# Reading a Helical Interface: A Minibinder on a Fic Family Protein

## The surface being covered

The target is a Fic family protein from a Syntrophomonadaceae bacterium, and the sequence shown may be a single domain of it. Many Fic proteins attach AMP to other proteins. The binder is a minibinder of 80 residues.

Everything here, structures and outcomes alike, is computed; nothing has been measured, and whether any of these designs really binds is unknown.

Target: MTAARAKEIVFTEEMICKLHFLFYNAIDSEQAGRYRSHQVFITGTEYVPPAPEEVPALMKDFTARLNEKKDRMHPVLFAAFAHRRLVDIHPFTDGNGRAARGKADR

Starting design: MKKSFLLLLFLIVLAHLASDDGEDNFKFLMKNRKEDTAAFKNFYETGSLSGLREFFGKSKSPRFRKAMEEQLDKYEKEEQ

Predicted complex (target, then binder):
Amino acid sequence: MTAARAKEIVFTEEMICKLHFLFYNAIDSEQAGRYRSHQVFITGTEYVPPAPEEVPALMKDFTARLNEKKDRMHPVLFAAFAHRRLVDIHPFTDGNGRAARGKADR
Amino acid sequence: MKKSFLLLLFLIVLAHLASDDGEDNFKFLMKNRKEDTAAFKNFYETGSLSGLREFFGKSKSPRFRKAMEEQLDKYEKEEQ
């Protein structure tokens, strides 16, 4: 039975990767849509992002949290949550909020 | 600033996928053409918003379209 929300979307890792592909495929076709396979560091902070082997499990948890929150949270707060978590996990080589030289985030 | 702005757009798009018209927005985003992905590269390399404005302007969702236009306008104003 199709209720009023028959078109409700479910966040998945695939969806996030496809969105990253859209944004970055023309910029870096080899990394677009793929979780990083190497350790990365964020310029200007002592925070060290997770090891690459941790990324898939963290992204699985991240999408679960997005689905929990999408109907319960003000859109601005939802965006802030997604932003903070994505920056912390840093799942892609580009598009994670890493300012390559720190200056791009101004 | 271009990398951080692309992240902001990515996150705003992600938030709009949670909205009532999220499936329609996702279908729009996935119907991109090669020149649409080139708009992101052009912005990344040159700072020009024209390709991104054209791409997001094709959305049939007024709420989504306005939200993207507002972010592009804010970025352009802050660059001045």

The covered surface is mostly helical and mostly greasy. The target's Leu19, Leu22, Phe23 and Leu86 offer broad hydrophobic patches, Phe11 and Phe78 add aromatic rings, and Ala79 and Ala82 leave shallower ground. Polar groups sit among them: His83, Lys70 and Asp94.

The binder lays two helices across this surface. In the starting model, helix 1 runs from Lys3, paired with the target's Asp94, through Phe10, which touches Leu19, His20, Phe23 and Leu86, to Ala18 beside Phe11, Lys70 and Phe78. Helix 2 places Phe40 on Leu22 and Phe23. Helix 3 adds only Phe55, against Leu22.

Each mutant below is built on the best design so far and compared with it.

## From Phe11 and Phe78 to the Leu22 patch

Q: Tell me plainly whether Ala18Phe/Phe55Trp helps or harms the binder's binding.

A: Harms, and by a large margin, according to the prediction; the starting design remains the best so far. Ala18 is a small residue at the end of helix 1, resting against the target's Phe11, Lys70 and Phe78, while Phe55 in helix 3 touches Leu22. With both substitutions the model no longer settles on a trustworthy arrangement, so there are no new contacts to read. Phenylalanine is far larger than alanine and may not fit at 18, but the two changes came together and the blame can't be divided.

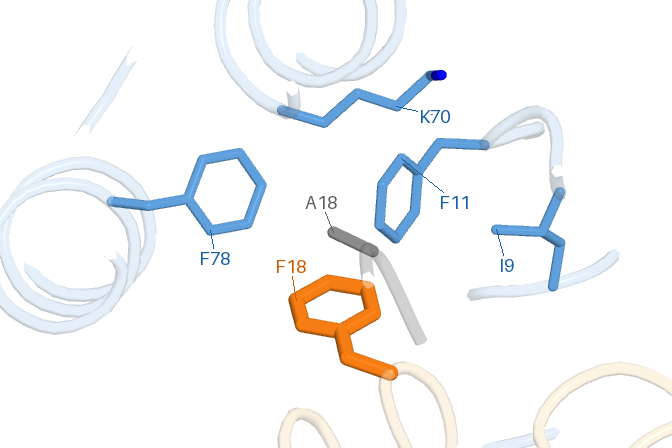
Ala18Phe laid onto the earlier design's pose, near the target's Ile9, Phe11, Lys70 and Phe78; the old side chain is gray, the new one orange and the target's residues blue. Only one of the repeated predictions is pictured each time, with dashes for its possible hydrogen bonds; only those that persist from model to model count as bonds in the text.

Q: Would the Asp36Phe/Phe40Asn variant be preferred over the best design so far for engaging the target?

A: Yes, it is predicted to bind better, and both substitutions are carried forward. Both positions lie on helix 2. Asp36 had no steady contact with the target; Phe36 now covers Leu22 and Phe23. Phe40 used to cover that same pair, and Asn40 instead hydrogen-bonds through its side chain to the backbone of Leu22. A likely reason is that an aromatic side chain suits this greasy patch better than a charged one, though the pair was tested only together. The gain comes despite lost contacts from Met30 to Lys18 and from Phe55 to Leu22.

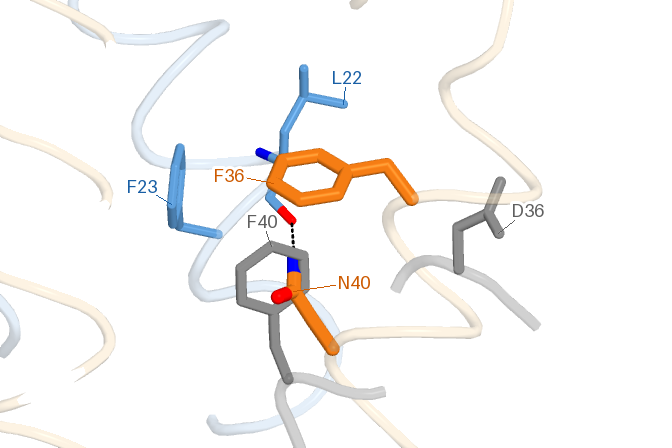
Asp36Phe and Phe40Asn beside the target's Leu22 and Phe23.

## Around His83 and Ile9

Q: Does Leu11Ser make the binder–target association less stable?

A: No, it is predicted to become more stable, and Ser11 joins the best design so far. Leu11, in the middle of helix 1, touched the target's Ala82 and His83; Ser11 keeps only His83. Its neighbors shift as well: Leu7 gains His83 and Leu86, and Leu8 gains His83, while Lys3 loses its salt bridge with Asp94. Perhaps a small, polar side chain is simply better company for histidine than leucine is. This was a single substitution, so the predicted gain belongs to it.

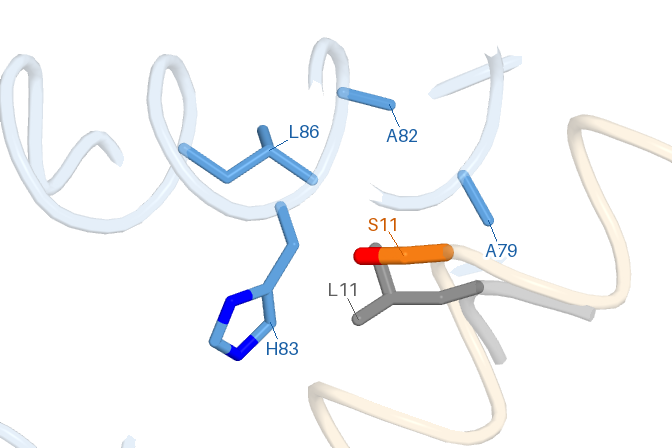
Leu11Ser beside the target's Ala79, Ala82, His83 and Leu86.

Q: Kindly let me know what you would expect Phe26Met to do to the strength of binding, if anything.

A: Probably nothing; the prediction is about level, and Phe26 stays. This residue sits near the start of helix 2, against the target's Ile9. Met26 keeps Ile9 and adds Met15. Both side chains are large and hydrophobic, which may be why one stands in for the other.

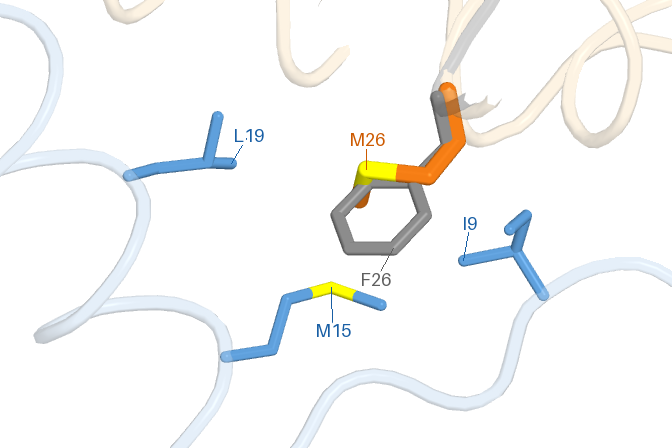
Phe26Met beside the target's Ile9, Met15 and Leu19.

Q: If we swap in the Leu14Val/Gly22Asp variant, does the binder hold onto the target any differently?

A: Not really; the predicted hold is about the same, and neither substitution is kept. Leu14, on helix 1, lies against the target's Phe11 and Ile16. Val14 keeps Ile16, loses Phe11 and picks up Leu86. Gly22, at the start of helix 2, only grazed Ile9, and Asp22 has no steady contact at all. Elsewhere Lys3 gains a salt bridge with Asp28, while Leu7 and Leu8 lose His83. These gains and losses may roughly cancel.

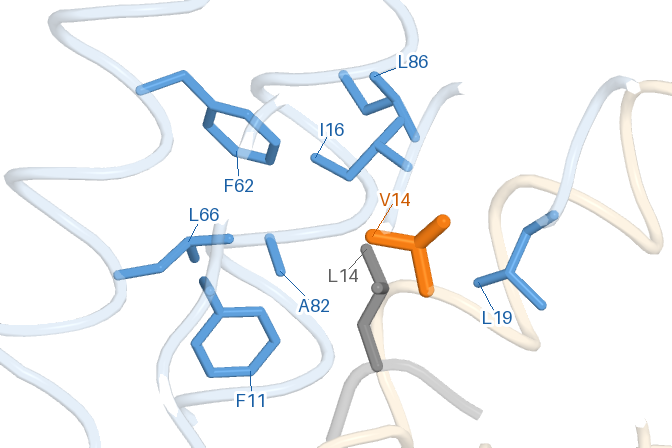
Leu14Val among the target's Phe11, Ile16, Leu19, Phe62, Leu66, Ala82 and Leu86.

## The Phe11 end and the Ala26 edge

Q: Give a verdict on Ala18Val/Lys41Tyr: tighter, looser, or same binding?

A: Looser, by prediction, so the best design so far is unchanged. Val18 still touches the target's Phe11, Lys70 and Phe78, and its backbone gains a hydrogen bond to Lys7. On helix 2, Lys41 rested on Ala26; Tyr41 keeps that contact and adds Ile27. The substituted positions therefore look no poorer, and their own contacts don't explain the loss. One unfavorable sign lies nearby: the binder's Glu23 comes close to the target's Glu8, and like charges repel. Neither substitution can be singled out.

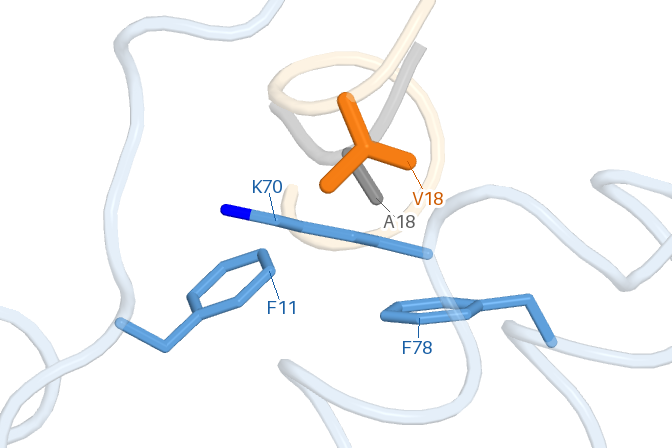
Ala18Val beside the target's Phe11, Lys70 and Phe78.

Q: Tell me plainly whether Leu14Val/Thr37Asp helps or harms the binder's binding.

A: Harms, and the predicted loss is large; both substitutions are dropped. Val14 now only grazes Phe11, Leu19 and Leu66. On helix 2, Thr37 touched the target's Ala26, whereas Asp37 hydrogen-bonds to Asn25 and to the backbone of Ala26. Leu7 also loses His83 and Leu86. Val14 was about neutral when paired with Gly22Asp, so suspicion leans toward Asp37, perhaps because a full negative charge sits poorly on a largely greasy surface. New hydrogen bonds evidently don't guarantee a better prediction.

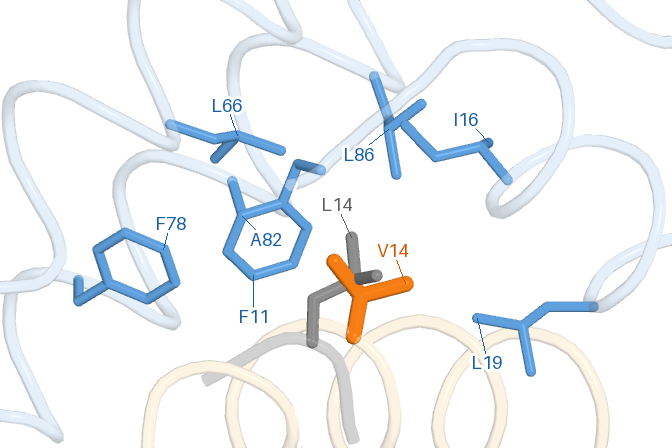
Leu14Val among the target's Phe11, Ile16, Leu19, Leu66, Phe78, Ala82 and Leu86.

## The shallow ground at Ala79

Q: Would the Ile12Thr variant be preferred over the best design so far for engaging the target?

A: No; neither is predicted to bind better, and Ile12 stays. This helix 1 residue only brushes the target's Ala79, and Thr12 does the same. With so light a contact, there is probably little to win or lose here by trading a greasy side chain for a slightly polar one of similar size.

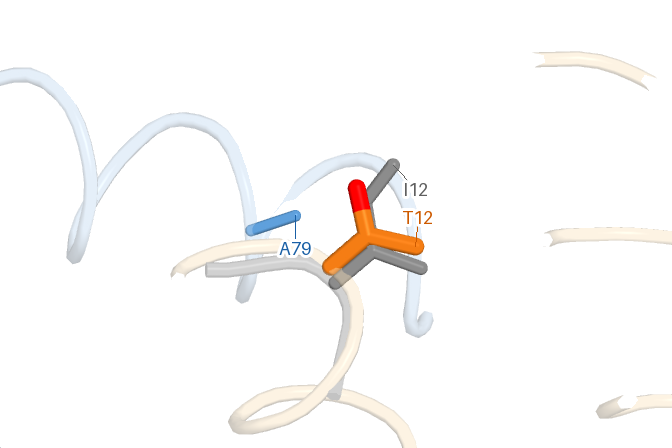
Ile12Thr beside the target's Ala79.

Q: Does Ala15Leu make the binder–target association less stable?

A: Yes, much less stable in the prediction, and Ala15 is retained. On helix 1, Ala15 nestles against the target's Pro75, Phe78 and Ala79. Leu15 keeps Phe78 and Ala79 but loses Pro75, and the disturbance reaches further: Leu7 loses Leu86, Leu8 loses His83, and Ala18 loses Lys70. The likeliest reading is that leucine is too big for this spot. As a lone substitution, it carries the predicted loss itself.

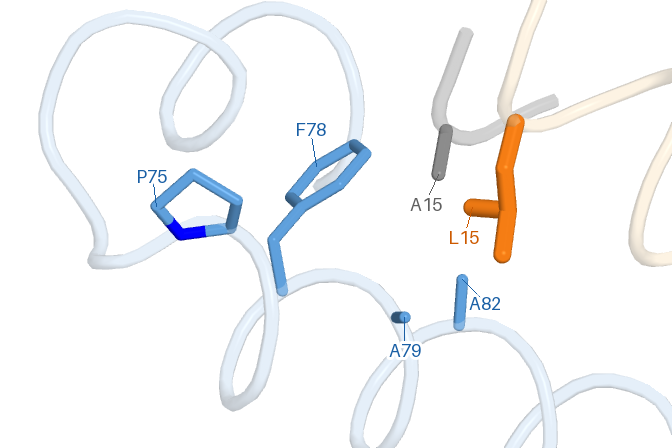
Ala15Leu beside the target's Pro75, Phe78, Ala79 and Ala82.

Q: Kindly let me know what you would expect Ile12Phe/Phe36Leu to do to the strength of binding, if anything.

A: Probably weaken it a great deal; the best design so far stands. Phe12 makes firmer contact with the target's Ala79 than Ile12 did, and Leu36 still covers Leu22 and Phe23. The losses fall elsewhere: Leu7 leaves Leu86, Ala15 leaves Pro75, and Leu17 leaves Leu19. The bulk of Phe12 may push neighbors out of place, but the loss of the aromatic ring at 36 could matter too, and this mutant can't separate them.

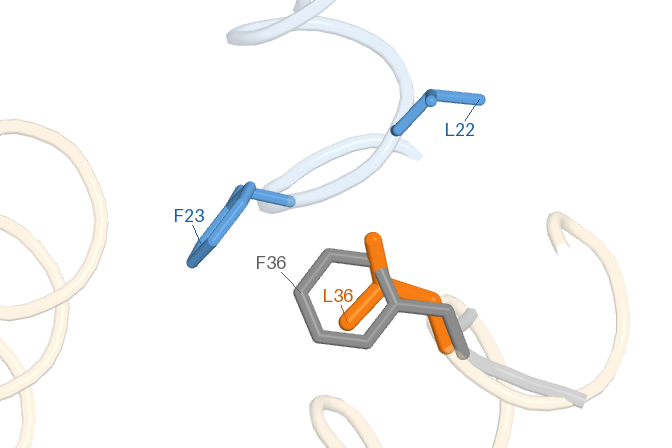
Phe36Leu beside the target's Leu22 and Phe23.

## Between Phe11 and Phe23

Q: If we swap in the Leu17Phe variant, does the binder hold onto the target any differently?

A: Not really; about the same hold is expected, and Leu17 stays. Near the end of helix 1, Leu17 touches the target's Phe11 and Leu19. Phe17 reaches those two plus Ile9 and Met15. Meanwhile Lys3 loses Asp94 and Leu7 loses Leu86, which may offset the wider local cover.

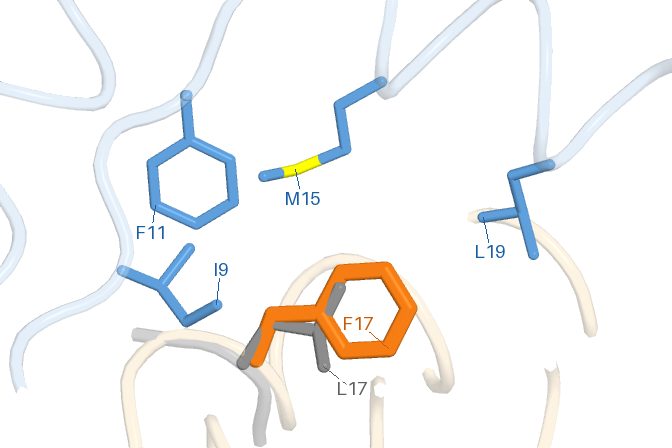
Leu17Phe beside the target's Ile9, Phe11, Met15 and Leu19.

Q: Give a verdict on Phe36Tyr: tighter, looser, or same binding?

A: Looser, the model predicts, so Phe36 is kept. Phe36 covers the target's Leu22 and Phe23, while Tyr36 holds only Phe23. Tyrosine is nearly the same shape but carries a polar hydroxyl, which is probably unwelcome against this greasy pair. Nothing else was changed, so this is a clean comparison.

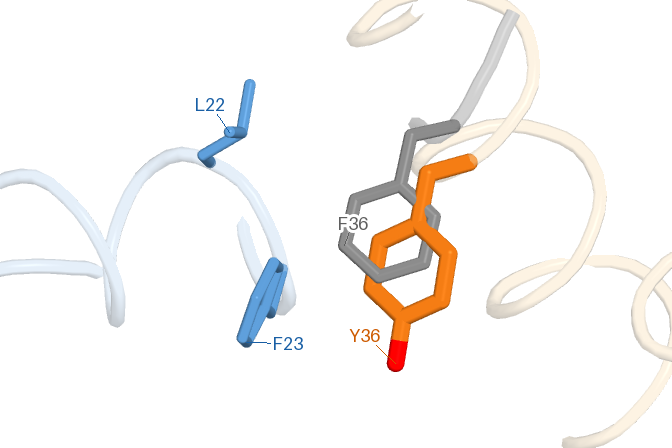
Phe36Tyr beside the target's Leu22 and Phe23.

Q: Tell me plainly whether Leu14Lys/Lys41Val helps or harms the binder's binding.

A: Harms, with a large predicted loss, and neither substitution is adopted. Leu14 had been lying on the target's Phe11 and Ile16, and Lys41 on Ala26. For the mutant, no dependable arrangement emerges, so its contacts can't be described. A positive charge at 14, facing hydrophobic residues, is a plausible cause, but Lys41Val came with it and may share the blame.

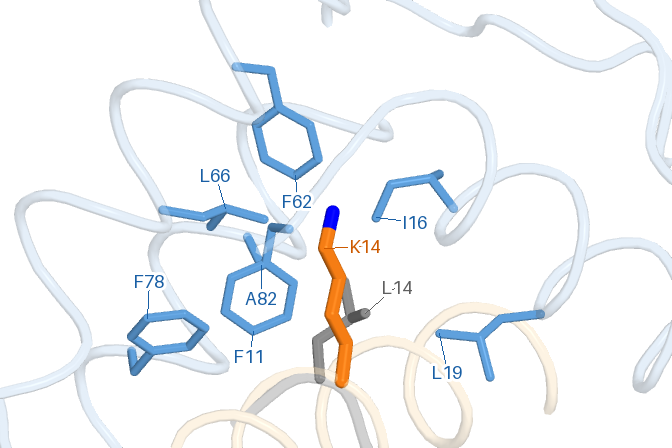
Leu14Lys laid onto the earlier design's pose, among the target's Phe11, Ile16, Leu19, Phe62, Leu66, Phe78 and Ala82.

Q: Would the Leu14Ile/Phe36Asp variant be preferred over the best design so far for engaging the target?

A: No, the best design so far is predicted to bind far better. Here too the model gives no reliable placement, so the new contacts are unknown. What is put at risk is clear: Leu14's cover of Phe11 and Ile16, and Phe36's cover of Leu22 and Phe23. Asp36 returns a charge to the greasy patch, which may be the heavier fault, since isoleucine is about as greasy as leucine. The pairing leaves that unproven.

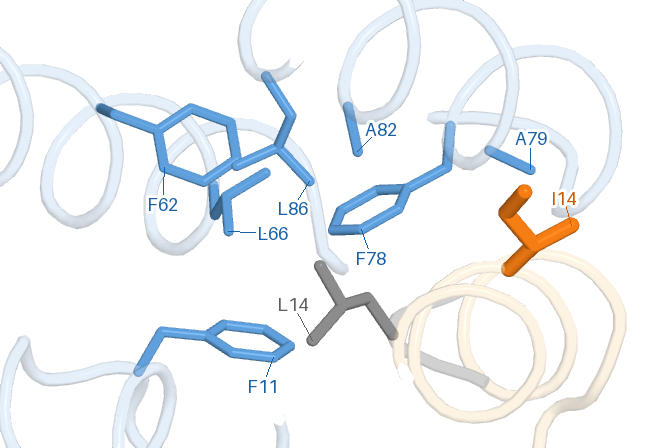
Leu14Ile laid onto the earlier design's pose, among the target's Phe11, Phe62, Leu66, Phe78, Ala79, Ala82 and Leu86.

## Leu22, Leu86 and the Ile9 loop

Q: Does Thr37Gln/Phe56Tyr make the binder–target association less stable?

A: No, it is predicted to become more stable, and both substitutions are carried forward. On helix 2, Thr37 touched the target's Ala26; Gln37 lies on Leu22 instead. On helix 3, Phe56 had no steady contact, and Tyr56 merely grazes Phe23. Val13 and Leu14 also gain Leu19, though Leu17 loses it. Gln37 may help by being longer than threonine while staying uncharged, but the pair wasn't separated.

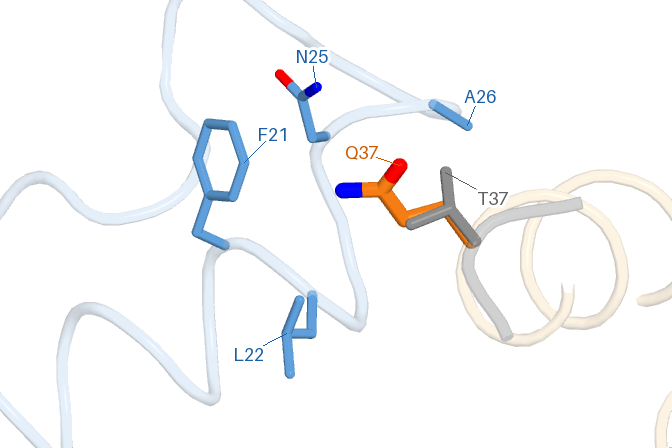
Thr37Gln beside the target's Phe21, Leu22, Asn25 and Ala26.

Q: Kindly let me know what you would expect Leu7Tyr/Tyr56Ile to do to the strength of binding, if anything.

A: Probably weaken it severely, so Leu7 and Tyr56 both stay. On helix 1, Leu7 covers the target's His83 and Leu86. Tyr7 keeps Leu86, adds a side-chain hydrogen bond to that residue's backbone, and loses His83; its own backbone bonds to Tyr24. Ile56 gives up the faint touch on Phe23. Ala15 also loses Pro75, and Phe26 loses Ile9. Tyrosine's extra bulk may disturb the fit, though the joint change keeps this uncertain.

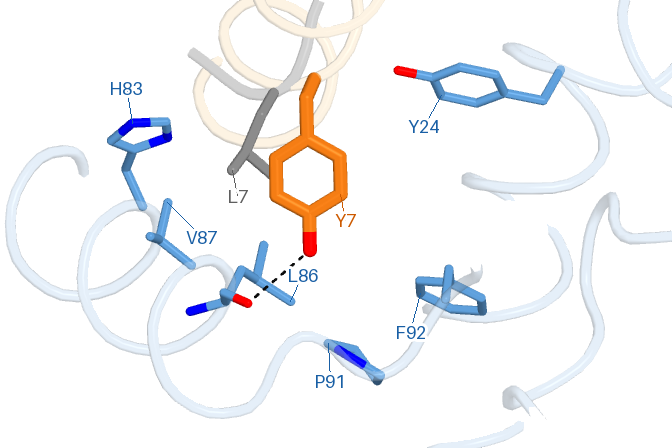
Leu7Tyr among the target's Tyr24, His83, Leu86, Val87, Pro91 and Phe92.

Q: If we swap in the Ile12Val/Glu23Pro variant, does the binder hold onto the target any differently?

A: Not noticeably; the prediction is about the same, and neither substitution is kept. Val12 brushes Ala79 just as Ile12 did. Early in helix 2, Glu23 grazed the target's Glu8 and Ile9, and Pro23 settles more firmly on Lys7 and Ile9. That firmer contact brings no predicted gain, and the contacts don't say why.

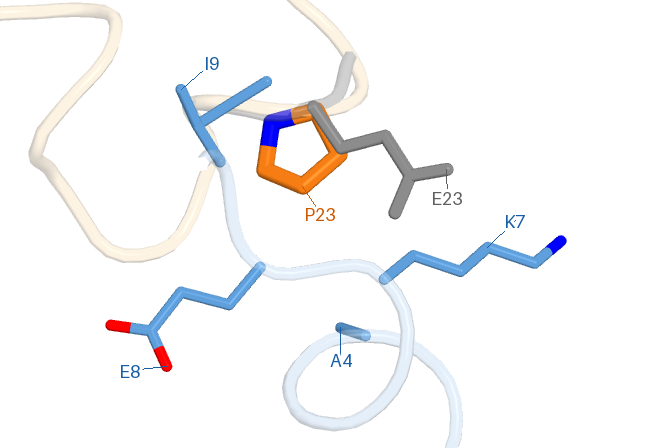
Glu23Pro beside the target's Ala4, Lys7, Glu8 and Ile9.

## The finished design

The overall best is the starting design with Asp36Phe, Phe40Asn, Leu11Ser, Thr37Gln and Phe56Tyr. It is predicted to bind far better than the start.

Final design: MKKSFLLLLFSIVLAHLASDDGEDNFKFLMKNRKEFQAANKNFYETGSLSGLREFYGKSKSPRFRKAMEEQLDKYEKEEQ

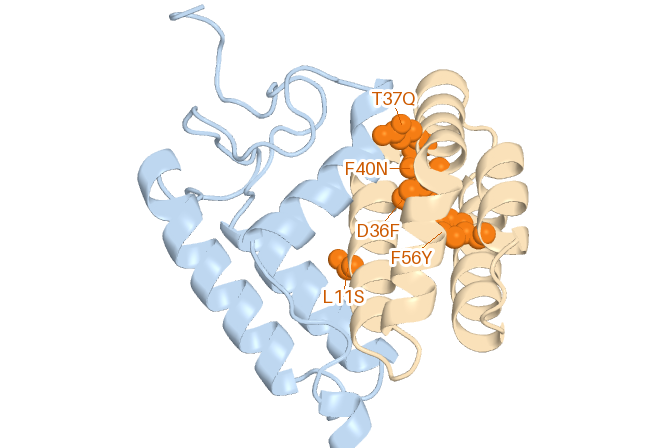
The whole final complex, with the target pale blue, the binder pale orange, and the side chains that differ from the start as orange spheres.

## What this target wants from a binder

The predictions favor a greasy helix 1 with size matched to each spot. Leu7 and Phe10 meet at the target's Leu86, and Leu14 covers Phe11, Ile16 and Leu19. At 14, valine was tolerated once, while lysine came with a large loss in a paired mutant. Ala15 should stay small: leucine alone was costly. Ala18 probably should too, though both larger residues were tried alongside other changes. Ser11, small and polar, suits the ground by His83.

On helix 2, position 36 wants phenylalanine over the target's Leu22 and Phe23. Tyrosine alone was worse there, and leucine and aspartate appeared only in paired mutants that fared far worse. At 37, uncharged glutamine looks better than aspartate, again from paired evidence.

Some positions are forgiving. Position 12 accepts threonine and probably valine, 17 accepts phenylalanine, and 26 accepts methionine, all without predicted gain.

What to avoid, then, is charge on the greasy patches and bulk where alanine fits closely. Nor should added contacts be taken as proof of improvement: several mutants gained them and were predicted to bind no better, or worse.